# Mutating a minibinder against a peptidase C51 domain

The starting design is a 71-residue helical minibinder that lays its first helix against a peptidase C51 domain-containing protein from Sphingobacteriaceae. All structures and outcomes here are computed predictions, with no laboratory measurement behind them.

Target sequence: MKTSQFIVSAAEWYNGRTEKTGNAGFHDPSFEKELKSVGWYKGLAWCAFFTKLIYTKAYASVPLSSVIRNRFNGGALATYNNAKADGILKVSDVPAVGAIAVWQHGSSSAGHVGIVKSFDLKTNTMHCIEGNTNASGSREGDQVAIKARTIKRARTASGLNLKGFILPIEL

Starting binder: SAERIRLIIELYMAEDKLKDSKRASGGKVDPALLREVMSRYRKVKASRNPEAAKAIEAGFKEFMKDLARIR

Co-folded model of the target and the binder:
């Protein structure tokens, strides 16, 4: 199995896991324990901790695991900037299966991430497995869900602006 | 380059060793492991252009915060 395929399968396993109202932890105590093992605690945004968890699993048996453990964190933009600076996991403007899509919220230091499950450049669409997001019509990011996302889009002052992709390494 | 990547991974492995040592000792920072981490950090930072060095420094500051939180 390709590492990129493992990443997608591992992330998809969690599809539908839900956070308790008011960021009070998770309904699944096993999922909560796993997120804590990668540095999450109650009250923190967790989209980037979710991607860290998946990449920790994907690279657990190789020295690359130390890159994930120490330079992935709960900050989407910080994780992207660390990867770009290291040049170990490559960054790209083009999606790839199993890559981490990274968005900046407006021009702020806040961001969002998801794992690219699939993409189609002709339709300018990708599907991302995301933690701390909604399913449909929700105002709160309270679950793991698969979201359709536009790849290329004009920057906005208040929306999610694609920063790029962190590419997986095939083992 | 392969050497640059190796130096960075070795730094991160040394960071892991220091954190593991602190956990195992109930919060004590081993001075020899800290010296190794600092030496490796300086080499990695010095090998990079200013923009990358700044990002390396920011990541290292986060590591130091993580280390301080281990009890």
């Amino acid at each position: 199995m390709k590492t990129s395929q493992f990443i997608v399968s591992a992330a998809e396993w969690y599809n539908g896991r839900t956070e308790k109202t008011g960021n009070a932890g998770f309904h699944d105590p096993s999922f909560e324990k796993e997120l804590k093992s990668v540095g999450w605690y109650k009250g923190l945004a967790w989209c980037a901790f979710f991607t860290k968890l998946i990449y920790t699993k994907a690279y657990a048996s190789v020295p690359l695991s130390s890159v994930i453990r120490n330079r992935f964190n709960g900050g989407a933009l910080a994780t992207y900037n660390n990867a770009k600076a290291d040049g170990i996991l490559k960054v790209s403007d083009v999606p790839a299966v199993g890559a981490i899509a990274v968005w900046q919220h407006g021009s702020s230091s806040a961001g969002h991430v998801g794992i690219v499950k699939s993409f189609d450049l002709k339709t300018n669409t990708m599907h991302c497995i995301e933690g701390n997001t909604n399913a449909s019509g929700s105002r709160e990011g309270d679950q793991v869900a698969i979201k359709a996302r536009t790849i290329k889009r004009a920057r906005t002052a208040s929306g999610l602006n694609l920063k790029g992709f962190i590419l997986p390494i095939e083992l | 380059s392969a050497e640059r990547i190796r130096l960075i991974i070795e730094l991160y492995m040394a960071e892991d060793k220091l954190k593991d040592s602190k956990r195992a000792s109930g919060g004590k920072v081993d001075p020899a492991l800290l010296r190794e981490v600092m030496s490796r950090y300086r080499k990695v930072k010095a090998s990079r252009n200013p923009e990358a060095a700044k990002a390396i420094e920011a990541g290292f500051k986060e590591f130091m915060k993580d280390l301080a939180r281990i009890r």

The binder's Ile5, Ile8 and Ile9 gather around target Ile88. Its Tyr12 rests among target Ser66, Val67, Arg71 and Asp86, while its Glu15 and Asp16 form salt bridges with target Arg71 and Arg69, respectively. Binder Arg4 and Arg48 hydrogen bond to the target's backbone.

Each variant is built from, and compared with, the best design so far, called the incumbent. Residues belong to the binder unless marked as the target's.

## Isoleucine 9 to valine, tyrosine 12 to lysine

Ile9 lies against target Pro63 and Ile88. Tyr12 supplements its packing with hydrogen bonds to target Arg71 and Asp86. For this variant, we'd expect binding to be far weaker than the starting design's.

No reliable bound arrangement emerges. Valine shortens a hydrophobic contact, and lysine replaces an aromatic ring with a positive charge beside target Arg71, so either could be responsible.

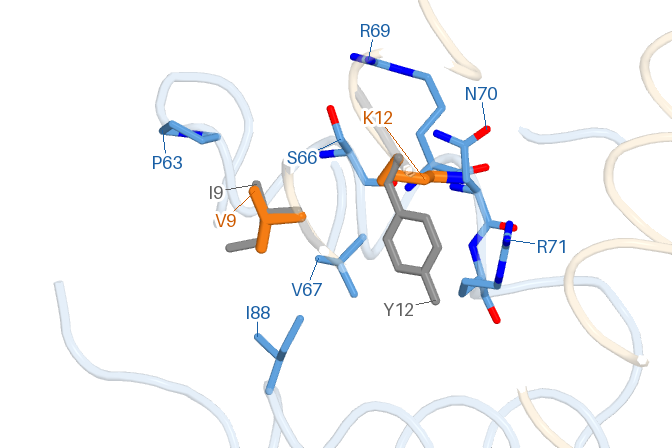
Tyrosine 12 to lysine and isoleucine 9 to valine are overlaid on the earlier pose, with old side chains gray, new ones orange, and target residues, including Pro63, Arg71 and Ile88, blue. Throughout, dashed lines are the polar contacts of just the one model drawn; the description keeps to bonds found in a majority of the models.

## Isoleucine 8 to leucine, lysine 19 to arginine

Ile8 touches target Asp86 and Ile88, and Lys19 hydrogen bonds to target Asn70. Set against the incumbent, this pair is predicted to outperform it, and both mutations are carried forward.

Leu8 and Arg19 keep those partners, though Arg19 sits near the like-charged target Arg69. Arg4 gains a hydrogen bond to the backbone of target Ala85, Tyr12 settles against target Asn70, and Met13 meets target Pro63. The Glu15 salt bridge and Arg48 hydrogen bond disappear. The helix may be seated better, but neither mutation can take the credit alone.

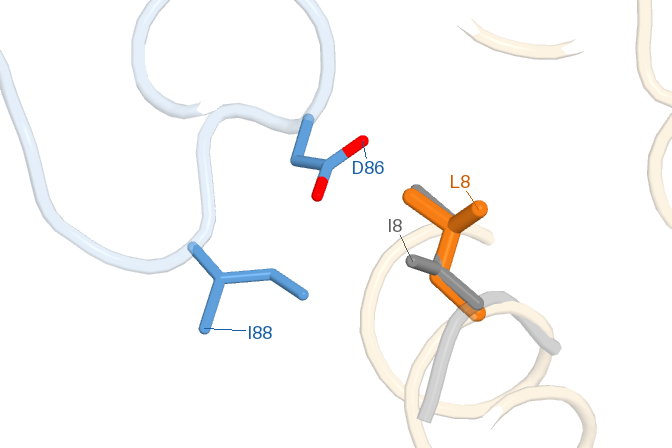
Isoleucine 8 to leucine is shown beside target Asp86 and Ile88.

## Isoleucine 5 to lysine, glutamate 57 to lysine

Ile5 leans on target Ile88, while Glu57, in the third helix, has no lasting target contact. This variant is predicted to leave the binder much less able to bind.

The binder shifts position, and neither lysine finds a steady partner. Losing isoleucine's hydrophobic surface may loosen this end of the first helix.

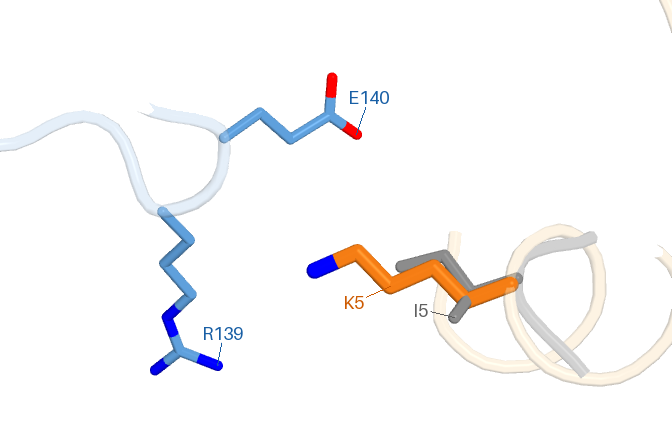
Isoleucine 5 to lysine is shown with the old binder overlaid on the new pose, near target Arg139 and Glu140.

## Aspartate 20 to glutamate, proline 50 to alanine

Asp20 forms a salt bridge with target Arg69, and Pro50, in the third helix, makes no regular contact. Here we'd expect much weaker binding than the incumbent's.

Neither new residue engages the target, and Arg4 loses its hydrogen bonds to the target backbone. Glutamate keeps the charge but adds a methylene group, which may misplace the carboxylate. An effect of Ala50 on the binder's own shape is also possible.

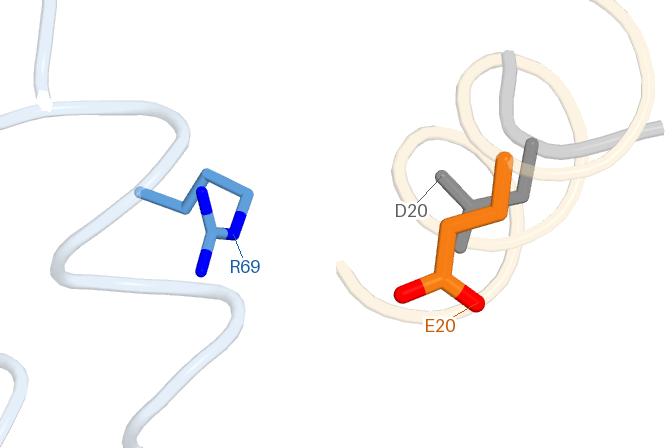
Aspartate 20 to glutamate is shown with target Arg69.

## Methionine 13 to glutamate, serine 21 to leucine

Met13 rests on target Pro63, while Ser21, farther along the same helix, has no stable target partner. In predicted binding, this pair underperforms the incumbent.

Glu13 only grazes target Pro63 and Ser66, and Leu21 adds no contact. Hydrogen bonds from Arg4 to target Ala85 and from the Tyr12 backbone to target Asn70 are lost. A carboxylate probably suits proline's nonpolar ring less well than methionine does.

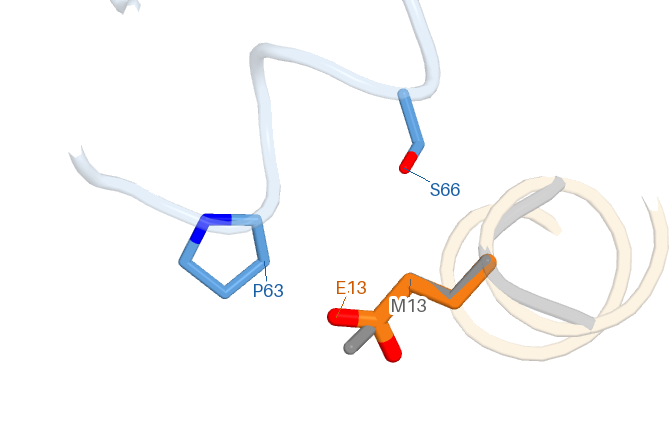
Methionine 13 to glutamate appears beside target Pro63 and Ser66.

## Isoleucine 5 to lysine, tyrosine 41 to leucine

Ile5 contacts target Ile88, whereas Tyr41, in the second helix, has no steady hold on the target. The modelled result is a binder less able to bind than the incumbent.

This time Lys5 stays against target Ile88 and hydrogen bonds to the backbone of target Gly87, but Arg4 loses its bond to target Ala85. Both Lys5 variants fall behind, which suggests a preference for isoleucine here, although each carries a second mutation.

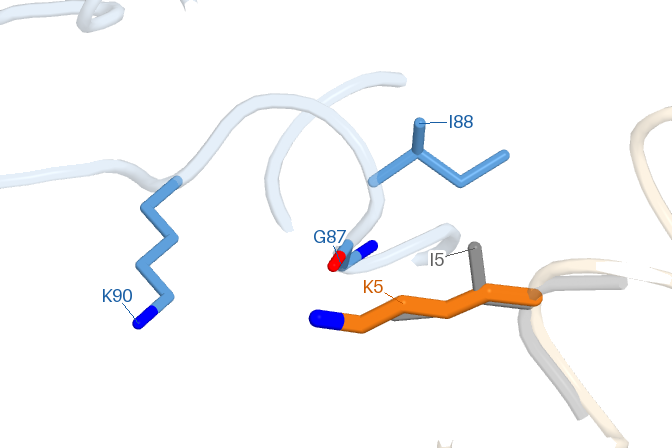
Isoleucine 5 to lysine is shown with target Gly87, Ile88 and Lys90.

## Arginine 19 to lysine, arginine 23 to lysine

Both arginines lie near target Arg69, and Arg19 hydrogen bonds to target Asn70. For the double lysine variant, we'd expect weaker binding than the incumbent's.

Lys19 keeps the hydrogen bond and the like-charged neighbour, Lys23 has no steady contact, and the Tyr12 backbone loses its bond to target Asn70. Removing one close approach of like charges brings no net gain, and the contacts do not clearly explain why the arginines fare better.

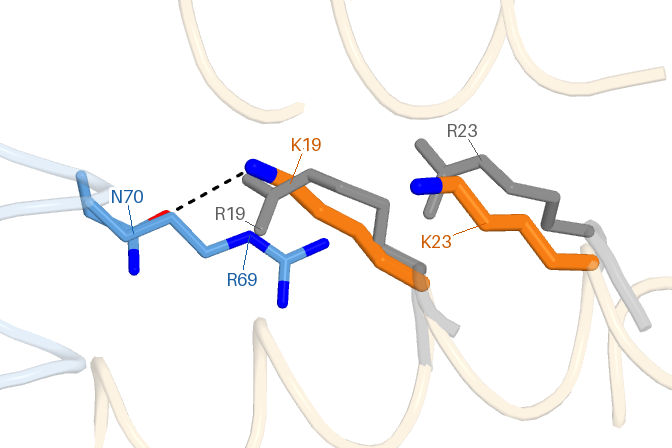
Arginine 19 to lysine and arginine 23 to lysine appear with target Arg69 and Asn70.

## Isoleucine 9 to tyrosine, glutamate 15 to alanine

Ile9 sits against target Pro63 and Ile88, and Glu15 now only brushes target Asn70. Against the incumbent, this pair is computed to underperform by a wide margin.

The prediction settles on no dependable pose. Tyrosine may be too bulky for the space that isoleucine fills. Together with the earlier valine variant, this hints at a narrow size preference at position 9, though neither mutation is tested alone.

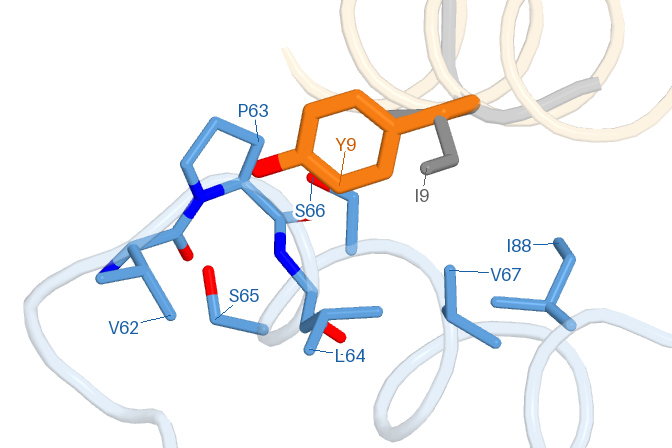
Isoleucine 9 to tyrosine is overlaid on the earlier pose, among target residues including Pro63, Val67 and Ile88.

## Methionine 13 to isoleucine, aspartate 16 to proline

Met13 touches target Pro63. Asp16 hydrogen bonds to target Ser66 and Asn70 and pairs with target Arg69. These mutations are expected to leave the binder far less able to bind.

The binder cannot be placed with confidence. Proline is the likelier cause, since it removes a well-connected carboxylate and lacks the amide hydrogen needed in the middle of a helix. Ile13 may also contribute.

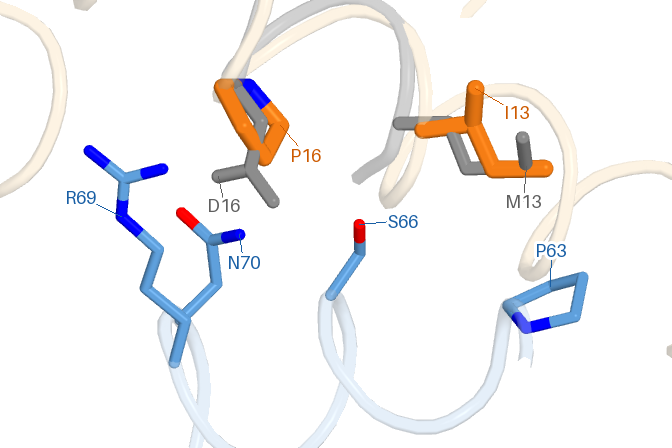
Aspartate 16 to proline and methionine 13 to isoleucine are overlaid on the earlier pose, beside target Pro63, Ser66, Arg69 and Asn70.

## Arginine 19 to asparagine, aspartate 20 to glutamate

Arg19 hydrogen bonds to target Asn70, and Asp20 pairs with target Arg69. We'd expect this variant to bind far more weakly than the incumbent.

Asn19 scarcely reaches target Asn70, and Glu20 again makes no salt bridge. Tyr12 also loses its packing against target Asn70, and Arg4 its bond to target Ala85. Length seems to matter: asparagine may be too short and glutamate too long for these partners.

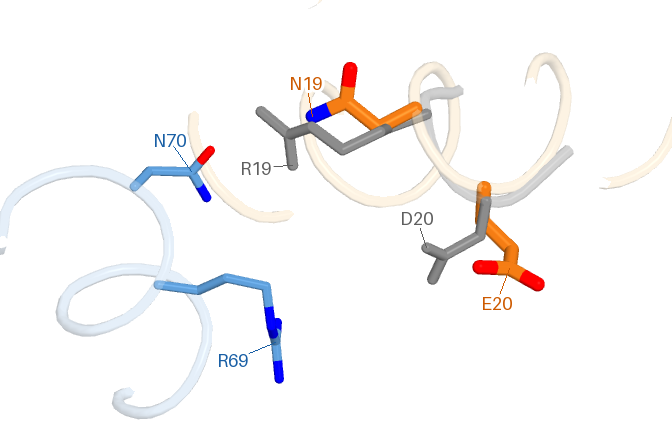
Arginine 19 to asparagine and aspartate 20 to glutamate are shown with target Arg69 and Asn70.

## Arginine 4 to alanine, glycine 59 to aspartate

Arg4 hydrogen bonds to the backbone of target Ala85 and Asp86, while Gly59, in the third helix, skims target Arg71. The pair's predicted standing is far below the incumbent's.

Ala4 has no lasting contact. Asp59 gains a salt bridge with target Arg71 but also approaches the negative target Asp86. The new bridge apparently cannot offset that repulsion and the lost hydrogen bonds.

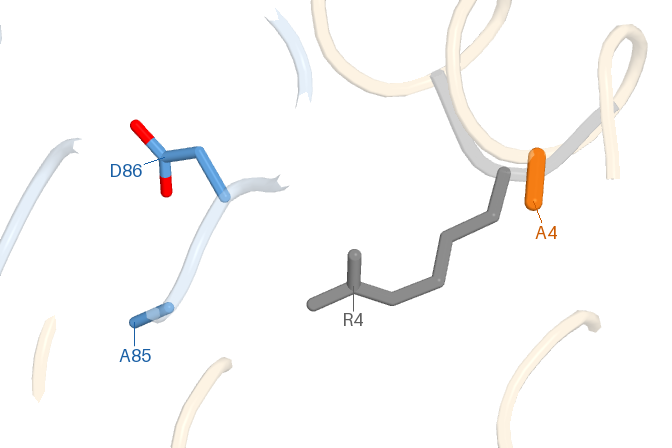
Arginine 4 to alanine appears beside target Ala85 and Asp86.

## Valine 29 to isoleucine, glutamate 57 to lysine

Val29 lies in a loop and Glu57 in the third helix, neither in steady contact with the target. This variant is predicted to leave the binder better able to bind, so it becomes the incumbent, with both mutations kept.

Neither new residue engages the target, so contacts do not explain the gain. Lys57 also appears in the much poorer variant with Lys5, so it is no guarantee of improvement.

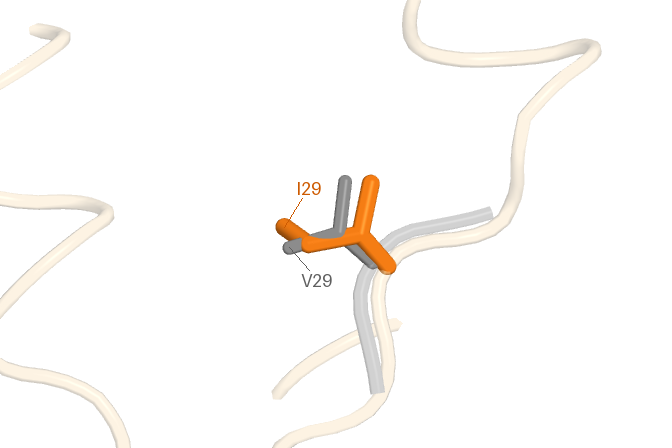
Valine 29 to isoleucine is shown, with no target residue near enough to draw.

## Leucine 8 to phenylalanine, isoleucine 56 to leucine

Leu8 nestles against target Asp86 and Ile88, and Ile56 makes glancing contact with target Asp86. For this pair, we'd expect binding to be much weaker than the new incumbent's.

No convincing pose is found. Position 8 accommodates isoleucine and leucine, so a larger, rigid ring may crowd the target, although Leu56 cannot be ruled out.

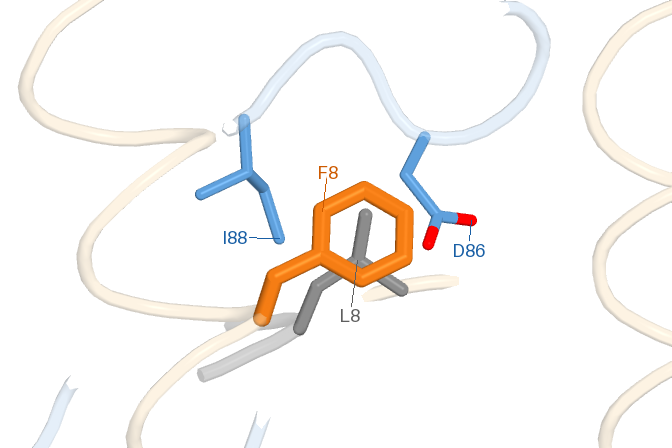
Leucine 8 to phenylalanine is shown with target Asp86 and Ile88.

## Tyrosine 12 to tryptophan, alanine 55 to glycine

Tyr12 contacts target Ser66, Val67, Asn70, Arg71 and Asp86, hydrogen bonding to the last two. Ala55 lightly touches target Arg71 and Ala85. In the prediction, this variant greatly underperforms the incumbent.

Trp12 lies against target Val67, Asn70, Arg71 and Ile88 but makes neither hydrogen bond, and Gly55 has no steady contact. Ile9 gains target Val67, while Leu8 loses both its partners and Asp16 its packing against target Ser66. The larger ring probably disturbs its neighbours while giving up tyrosine's hydroxyl.

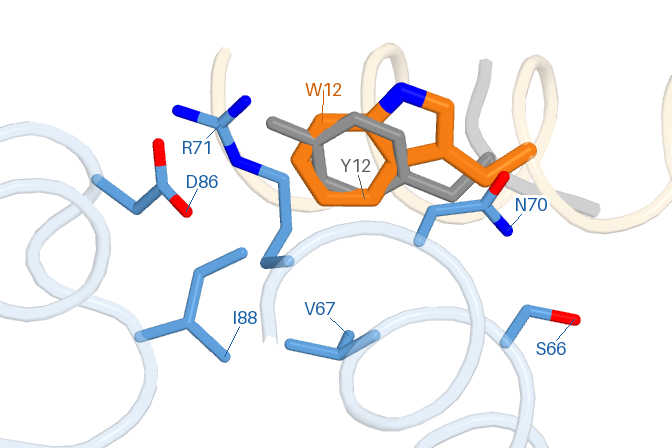
Tyrosine 12 to tryptophan appears among target Ser66, Val67, Asn70, Arg71, Asp86 and Ile88.

## Arginine 4 to histidine, isoleucine 56 to lysine

Arg4 bonds to the backbone of target Ala85 and Asp86, and Ile56 just reaches target Asp86. The variant is expected to leave the binder much less able to bind.

Neither new side chain holds a target contact, though Ala55 now rests on target Ala85. Histidine, like alanine, probably lacks the reach to replace arginine. Lys56 may also unsettle the binder's own packing.

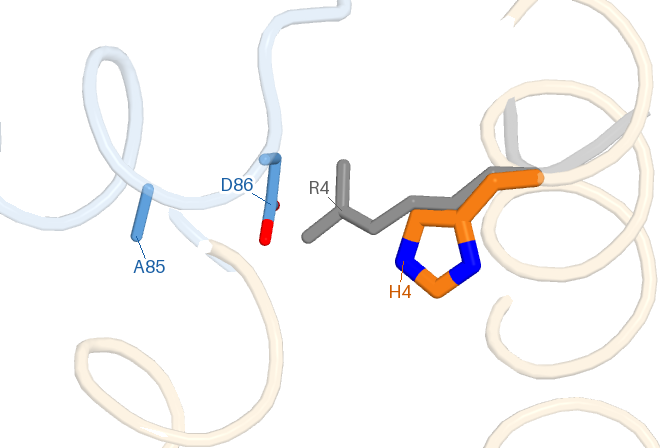
Arginine 4 to histidine is shown beside target Ala85 and Asp86.

## The resulting design

The best design carries isoleucine 8 to leucine, lysine 19 to arginine, valine 29 to isoleucine and glutamate 57 to lysine. It is predicted to bind far better than the start, with a confidently modelled interface.

Final binder: SAERIRLLIELYMAEDKLRDSKRASGGKIDPALLREVMSRYRKVKASRNPEAAKAIKAGFKEFMKDLARIR

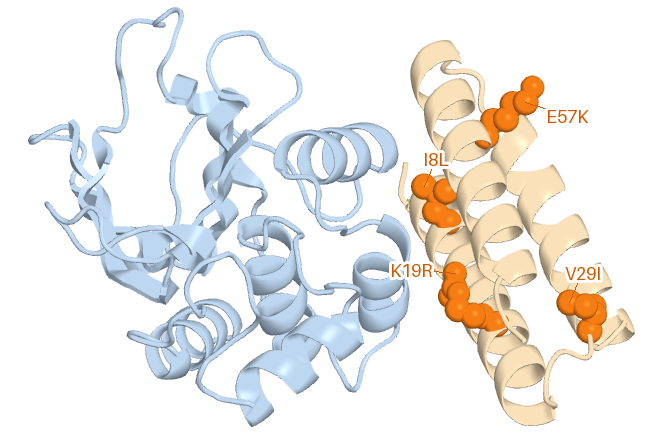
The whole final complex shows the target in pale blue and the binder in pale orange, with side chains that differ from the start as orange spheres.

## What this target wants

The predictions favor an interface carried by the first helix, although paired mutations make each single-position preference an inference. At one end, they favor Arg4 reaching the backbone of target Ala85 and Asp86, with medium-sized hydrophobic side chains at 5, 8, 9 and 13 covering target Ile88 and Pro63. In the middle, Tyr12 supplies both a ring for packing and hydrogen bonds to target Arg71 and Asp86. At the polar end, short acidic side chains at 16 and 20 pair with target Arg69, and Arg19 reaches target Asn70.

The same predictions argue against charges at 5, 12 or 13, larger aromatic side chains at 8, 9 or 12, shorter ones at 4, 9 or 19, proline at 16, and even the seemingly conservative glutamate at 20.